A histidine on the face of a helix sat at the heart of the site on this target, a flagellar protein from Bacillaceae, possibly a single domain of it. The binder was a nanobody of 120 residues. All structures were modelled, and every effect on binding is an estimate that no experiment has checked.

Target sequence: MSQRNIDIAPQTWDKIAHKAIEANKMGVTEALFITANAALIVSTENNKVITVMDRDEATSQIFTKINGTIIIDK

Starting nanobody: QVQLQESGGGLVQAGGSLRLSCAASGSTSSIDSMGWYRQAPGKQRELLASINSGGITDYADSVKDRFTISRDNAKNTVYLQINSLKPEDTAVYYCNSIRIGSDLKWTDYWGQGTQVTVSS

This is the structural model for those sequences.
């Protein structure tokens, strides 16, 4: 299980929060964030990360509740 | 609780520059990041730039060559230098602050905004 070993830099966390805020202003309530080494399910309505997974784990998932996707170049 | 006050907006001719300020007060030691956003009439609010407590900055591609975010920690104030202004930069500019909790939950605080109007 690689979720516990996913290392996301502090500046990437800050960017996720700012982008989630921006997405919420656009009407997104639950978003998929794709970073260089992770995929995150984020509630933009509750301002909270729901799930963190590595990219390999994410390839086996079907995301049925998201209404926005944000790609971060890190 | 964090209170934010923006200043420095106004009317400027195209090609000009402004320096926007955002002074933070209250629980300022809990601020993890501050950002500048703008909203033009009929458009969605967009993130322009951010600076975190470690001084790391990030910029939207559309403005990164013209806008500079900076911070004066002694004054708990963040600035946005906006250069080479164009009429399409006309908007209300908002400052926010973010606190990121240990459970990966965040709280945001907003200022009231400052109007920037760029005439041709």
């Amino acid at each position: 299980m690689s979720q516990r070993n996913i290392d996301i830099a502090p500046q990437t966390w800050d960017k996720i929060a700012h982008k989630a805020i921006e997405a919420n202003k656009m009407g997104v309530t639950e978003a998929l964030f794709i970073t260089a080494n992770a995929a995150l399910i984020v509630s933009t309505e509750n301002n909270k990360v729901i799930t963190v997974m590595d990219r390999d784990e994410a390839t086996s998932q079907i995301f049925t509740k998201i209404n926005g996707t944000i790609i971060i170049d890190k | 609780q964090v209170q934010l006050q923006e200043s420095g907006g106004g009317l400027v001719q195209a090609g000009g520059s402004l320096r926007l300020s955002c002074a933070a007060s209250g629980s300022t030691s809990s601020i993890d990041s501050m950002g500048w956003y703008r909203q033009a009439p009929g458009k969605q609010r967009e993130l322009l730039a951010s600076i975190n407590s470690g001084g790391i900055t990030d910029y939207a591609d559309s403005v990164k060559d013209r806008f500079t975010i900076s911070r004066d920690n002694a004054k708990n104030t963040v600035y946005l230098q906006i250069n080479s202004l164009k009429p399409e930069d006309t908007a209300v500019y908002y400052c926010n602050s973010i606190r990121i909790g240990s459970d990966l939950k965040w709280t945001d605080y907003w200022g009231q905004g400052t109007q920037v109007t760029v005439s041709s």

Numbering runs sequentially along each chain and follows no antibody scheme. In the starting model, the histidine, target H18, was surrounded by binder S33, Y37, L47, S50 and I98. CDR2 lay against target Q11, D14 and K15. CDR3 covered target W13, A17, A20 and I21 and reached the strand residues N47, K48 and V49. Each variant was made from, and compared with, the best design so far, called the template.

S50→P + I98→W was predicted to bind far worse. In the template, S50 in CDR2 touched target H18, while I98 in CDR3 rested on target A17, H18 and I21. The variant had no reliable bound model. Tryptophan may have crowded the helix and proline may have strained the binder's backbone, but the pair could not separate these effects.

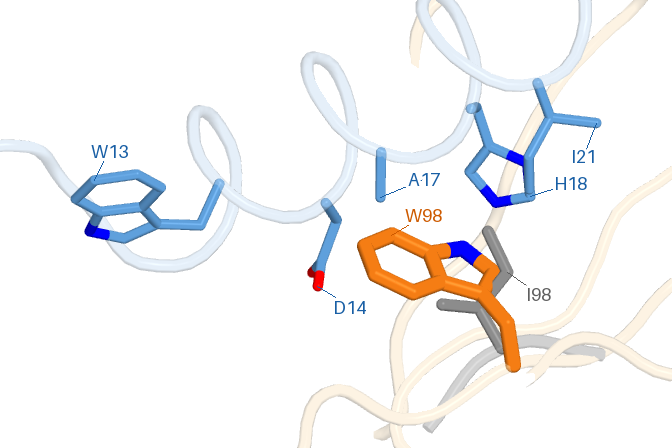
I98→W near target A17, H18 and I21, with the variant laid onto the earlier design's pose (old side chain gray, new one orange, target residues blue). The close-ups each come from a single predicted structure, whose polar contacts are dashed; the description keeps to bonds found in a majority of the models.

D58→N left predicted binding about the same. The CDR2 aspartate had formed a salt bridge with target K15. The neutral amide still lay against that lysine and hydrogen-bonded to target Q11 and D14. Binder S33 and S50 also bonded to D14 as binder N52 let go. The new bonds may have offset the lost charge pair, and the template was kept.

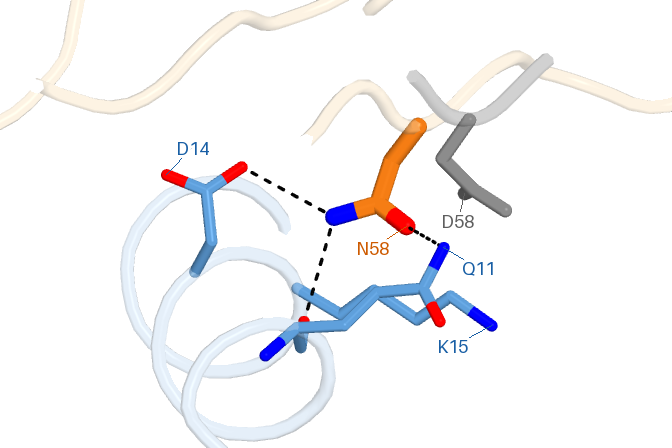
D58→N with target Q11, D14 and K15.

S33→K + L104→I was expected to be a much weaker binder. S33 in CDR1 had hydrogen-bonded to target H18 and touched D14. L104 in CDR3 had leaned on target W13 and V49, pairing its backbone with that of V49. No dependable pose emerged, so it was unclear whether the long lysine, the isoleucine's branch near the backbone, or both were responsible.

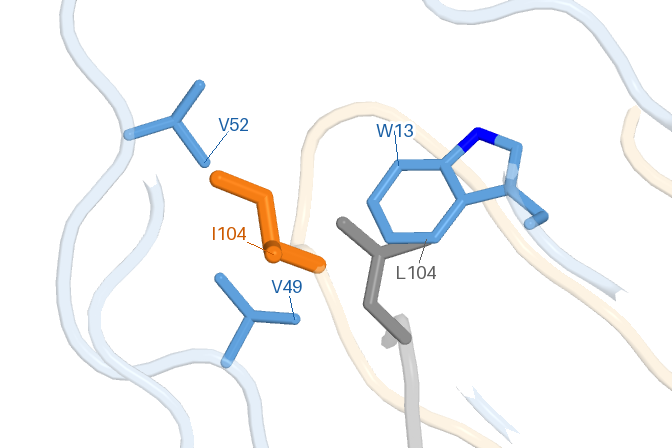
L104→I with target W13, V49 and V52.

S50→P alone was predicted to bind worse. Proline still touched target H18, but binder Y37 lost its contact with target I21, and binder N52 and I100 lost theirs with D14. Its rigid ring, with no backbone NH, probably unsettled the neighbouring residues. The loss was smaller than with I98→W present, suggesting that the tryptophan had added harm of its own.

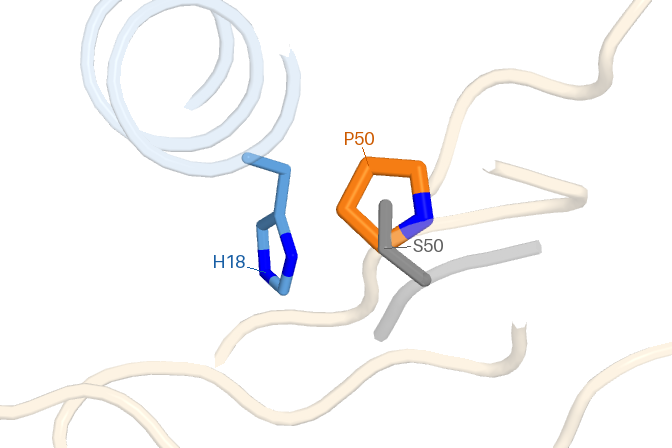
S50→P with target H18.

I98→Q + W106→S was expected to hurt greatly, and its placement on the target was uncertain. W106 in CDR3 had spanned helix and strands, touching target A17, A20, I21, V42, N47 and K48 and hydrogen-bonding to N47. Both edits put polar side chains on a largely nonpolar patch, a plausible cause, though neither was isolated.

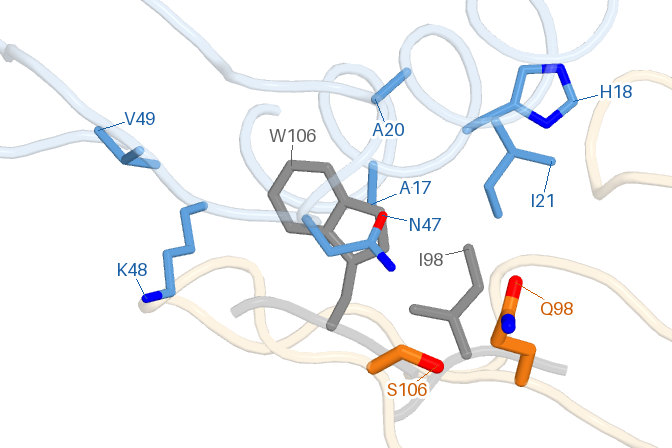
I98→Q + W106→S with target A17, H18, A20, I21, N47 and K48.

With I100→Y, the nanobody was predicted to bind better, and this variant became the template. The CDR3 isoleucine had offered only nonpolar contact to target W13 and D14. Tyrosine reached target A17 and hydrogen-bonded to both the side chain and backbone of D14. A ring tipped with a hydroxyl seemed to suit this spot, where nonpolar surface bordered an acid.

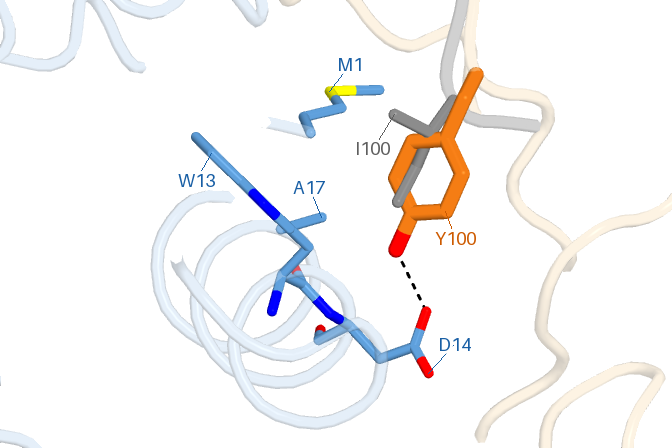
I100→Y with target W13, D14 and A17.

K105→N was also expected to be a stronger binder and was carried forward. Both the old and new CDR3 side chains lay against target K48, but the edit removed a positive charge beside that lysine, and binder D103 formed a salt bridge with it. The likely benefit was a better charge balance around K48.

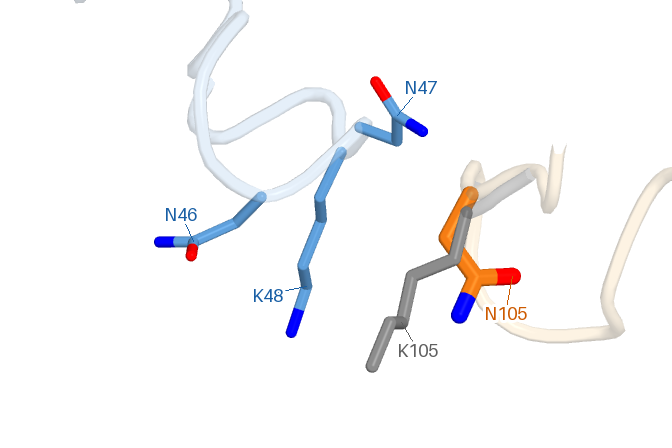
K105→N with target N46, N47 and K48.

I56→S + D58→N made no appreciable difference to predicted binding. In CDR2, serine sat against target Q11, which the isoleucine by then only grazed. D58 now touched target K15 without a salt bridge, and N58 kept that contact while hydrogen-bonding to Q11. The extra contacts brought no evident gain, so neither edit was kept.

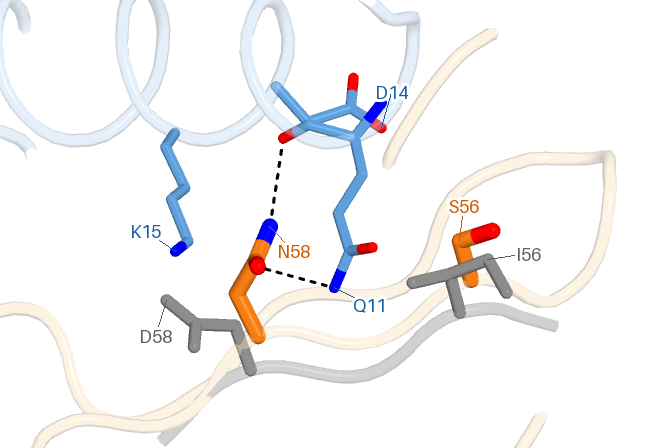
I56→S + D58→N with target Q11, D14 and K15.

G35→K + D108→E was predicted to bind much worse. G35 in CDR1 had hardly reached target H18, whereas lysine pressed against it. Binder S33 lost its hydrogen bond to H18, and binder Y37 lost its bond to that residue's backbone and its contact with target I21. In CDR3, E108 stayed on I21 but lacked the aspartate's hydrogen bond to target N47. Crowding at the histidine was a reasonable suspect, although either edit could have contributed.

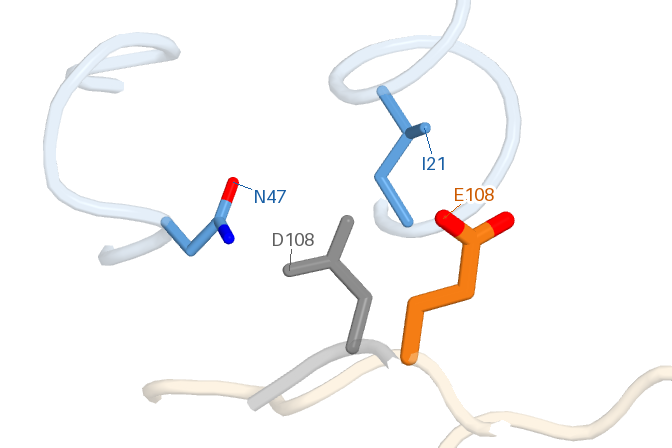
D108→E with target I21 and N47.

D58→N, tried alone on the updated template, was again expected to neither help nor hurt. Asparagine kept the contact with target K15 and added a hydrogen bond to Q11. Binder S33 and S50 gained bonds to target D14, while N52 lost its own and Y100 lost the one to the D14 backbone. This looked like an even exchange, and the edit was set aside.

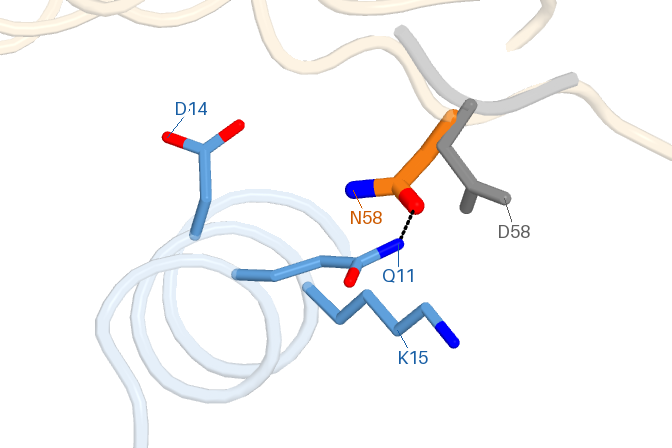
D58→N with target Q11, D14 and K15.

For I56→S alone, predicted binding was essentially unchanged, as was the template. Serine, like isoleucine, only brushed target Q11, suggesting that this position at the rim of the interface contributed little.

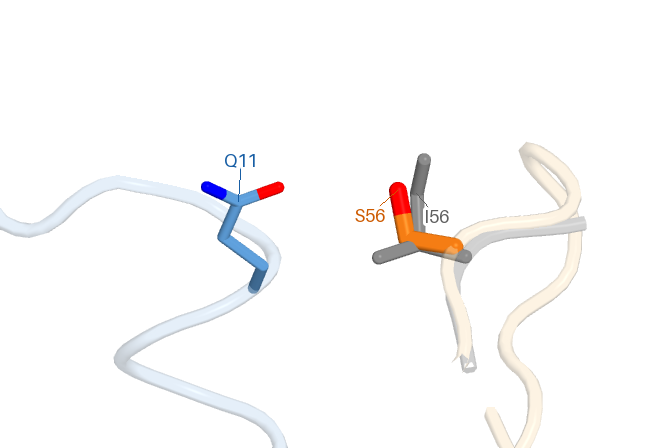
I56→S with target Q11.

I98→L was predicted to bind about as well as the template and was not adopted. Leucine covered the same target residues, A17, H18 and I21, with small shifts in the contacts of binder Y37, Y100 and W110. The patch apparently accepted either shape of a nonpolar side chain of this size.

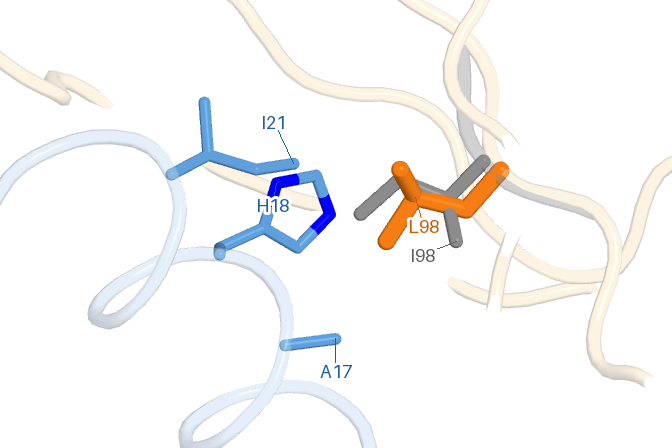
I98→L with target A17, H18 and I21.

L104→G + N105→K was expected to be a weaker binder. Glycine preserved the backbone hydrogen bond with target V49 but gave up the leucine's side-chain contacts with W13 and V49. Lysine again placed a positive charge near target K48. Since this reversed an edit predicted to help, it probably explained some of the loss, leaving the leucine's share unknown.

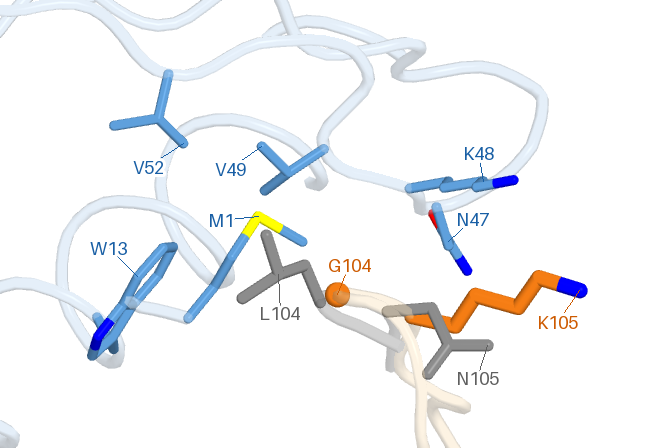
L104→G + N105→K with target W13, K48 and V49.

Y100→F + W106→F was expected to hurt. F100 touched target W13, D14 and A17 but had no hydroxyl to bond with D14. F106 retained backbone bonding to target N47 and touched A17 and I21, yet it lost A20, V42, K48 and the side-chain hydrogen bond to N47. Aromatic rings alone seemed insufficient, though the loss could not be divided between the two positions.

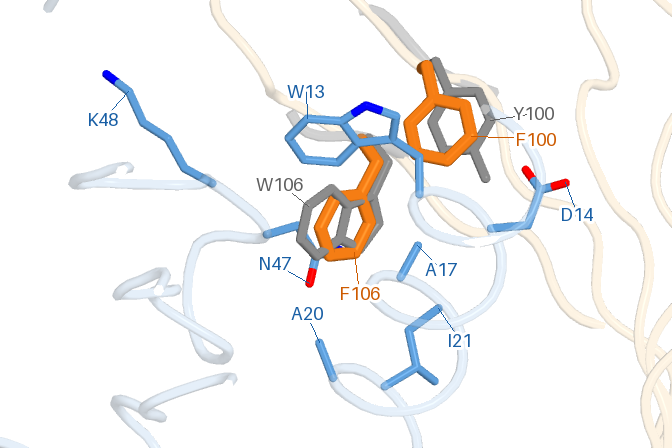
Y100→F + W106→F with target W13, D14, A17, A20, I21 and N47.

D58→E + W106→L was predicted to bind far worse and yielded no trustworthy pose. Glutamate lengthened the side chain facing target K15, and leucine replaced the broad ring between the target's helix and strands. Every variant lacking W106 had fared worse, which pointed to the tryptophan, but each had also carried a second edit.

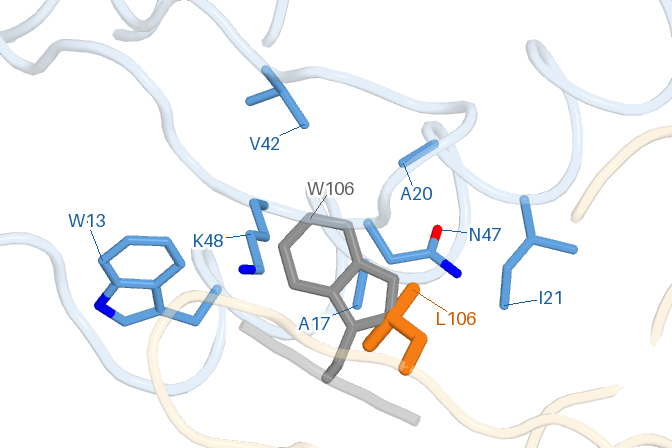
W106→L with target W13, A17, A20, I21, V42 and N47.

I98→T was expected to be a far weaker binder. Threonine scarcely reached target A17, H18 and I21, all of which isoleucine had covered, and binder Y100 lost its bond to the backbone of target D14. Because leucine had been tolerated despite losing that same bond, the likelier cause was a small, polar side chain leaving the patch poorly filled.

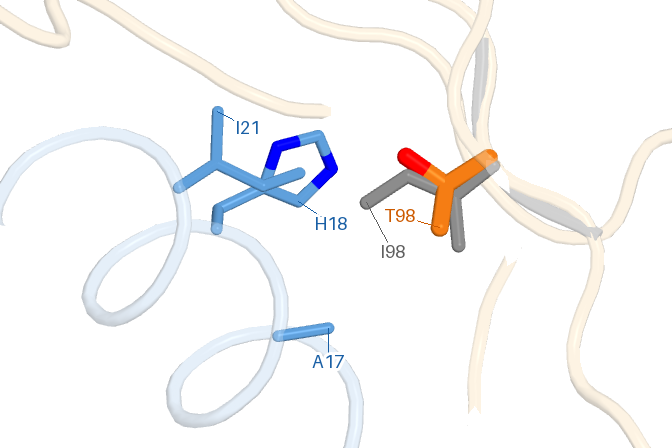
I98→T with target A17, H18 and I21.

D58→N + I98→L was predicted to bind better and became the template. N58 added hydrogen bonds to the side chain and backbone of target Q11 while staying against K15. L98 held target H18 and I21 but no longer touched A17. Binder L47 gained contact with target K19, and S33 and S50 bonded to D14, as N52 lost its bond there and Y100 lost its bond to the D14 backbone. Each edit alone had been neutral on the same template, so the gain belonged to the pair. The contacts did not clearly explain why.

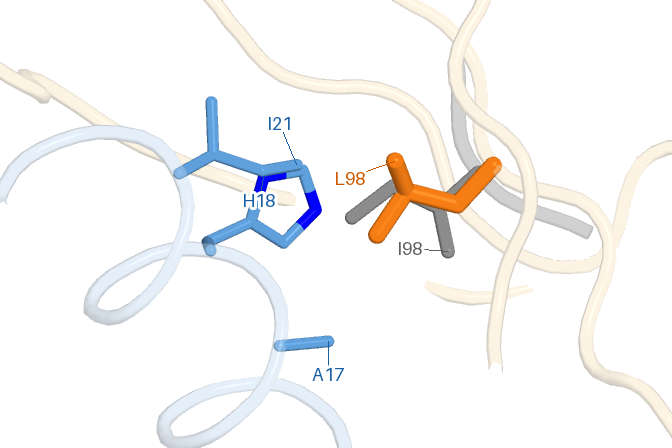
I98→L with target A17, H18 and I21.

The best design overall carried D58→N + I98→L + I100→Y + K105→N. It was predicted to bind far better than the starting nanobody, with a confidently modelled interface.

Final sequence: QVQLQESGGGLVQAGGSLRLSCAASGSTSSIDSMGWYRQAPGKQRELLASINSGGITNYADSVKDRFTISRDNAKNTVYLQINSLKPEDTAVYYCNSLRYGSDLNWTDYWGQGTQVTVSS

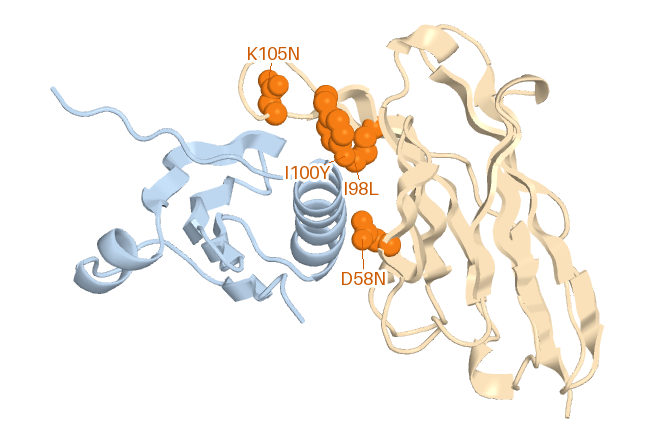
The final complex, with the target pale blue, the binder pale orange and the side chains that differ from the start as orange spheres.

The predictions favored a binder that covered the target's nonpolar helix face and met its edges with hydrogen bonds. Position 98 called for a medium-sized aliphatic side chain over target H18 and I21, with leucine preferred only alongside N58, which bonded to target Q11. Position 100 favored tyrosine, reaching target W13, A17 and D14, and position 105 favored neutral asparagine beside target K48, leaving binder D103 to pair with it. The best models also kept W106 between helix and strands, L104 on target W13 and V49, and Y37 with small residues at 33, 35 and 50 around target H18. Position 56 accepted isoleucine or serine.

The clearest things to avoid, by these predictions, were threonine at 98, proline at 50 and lysine at 105. Paired edits also cautioned against tryptophan or glutamine at 98, lysine at 33 or 35, and smaller side chains at 104 or 106.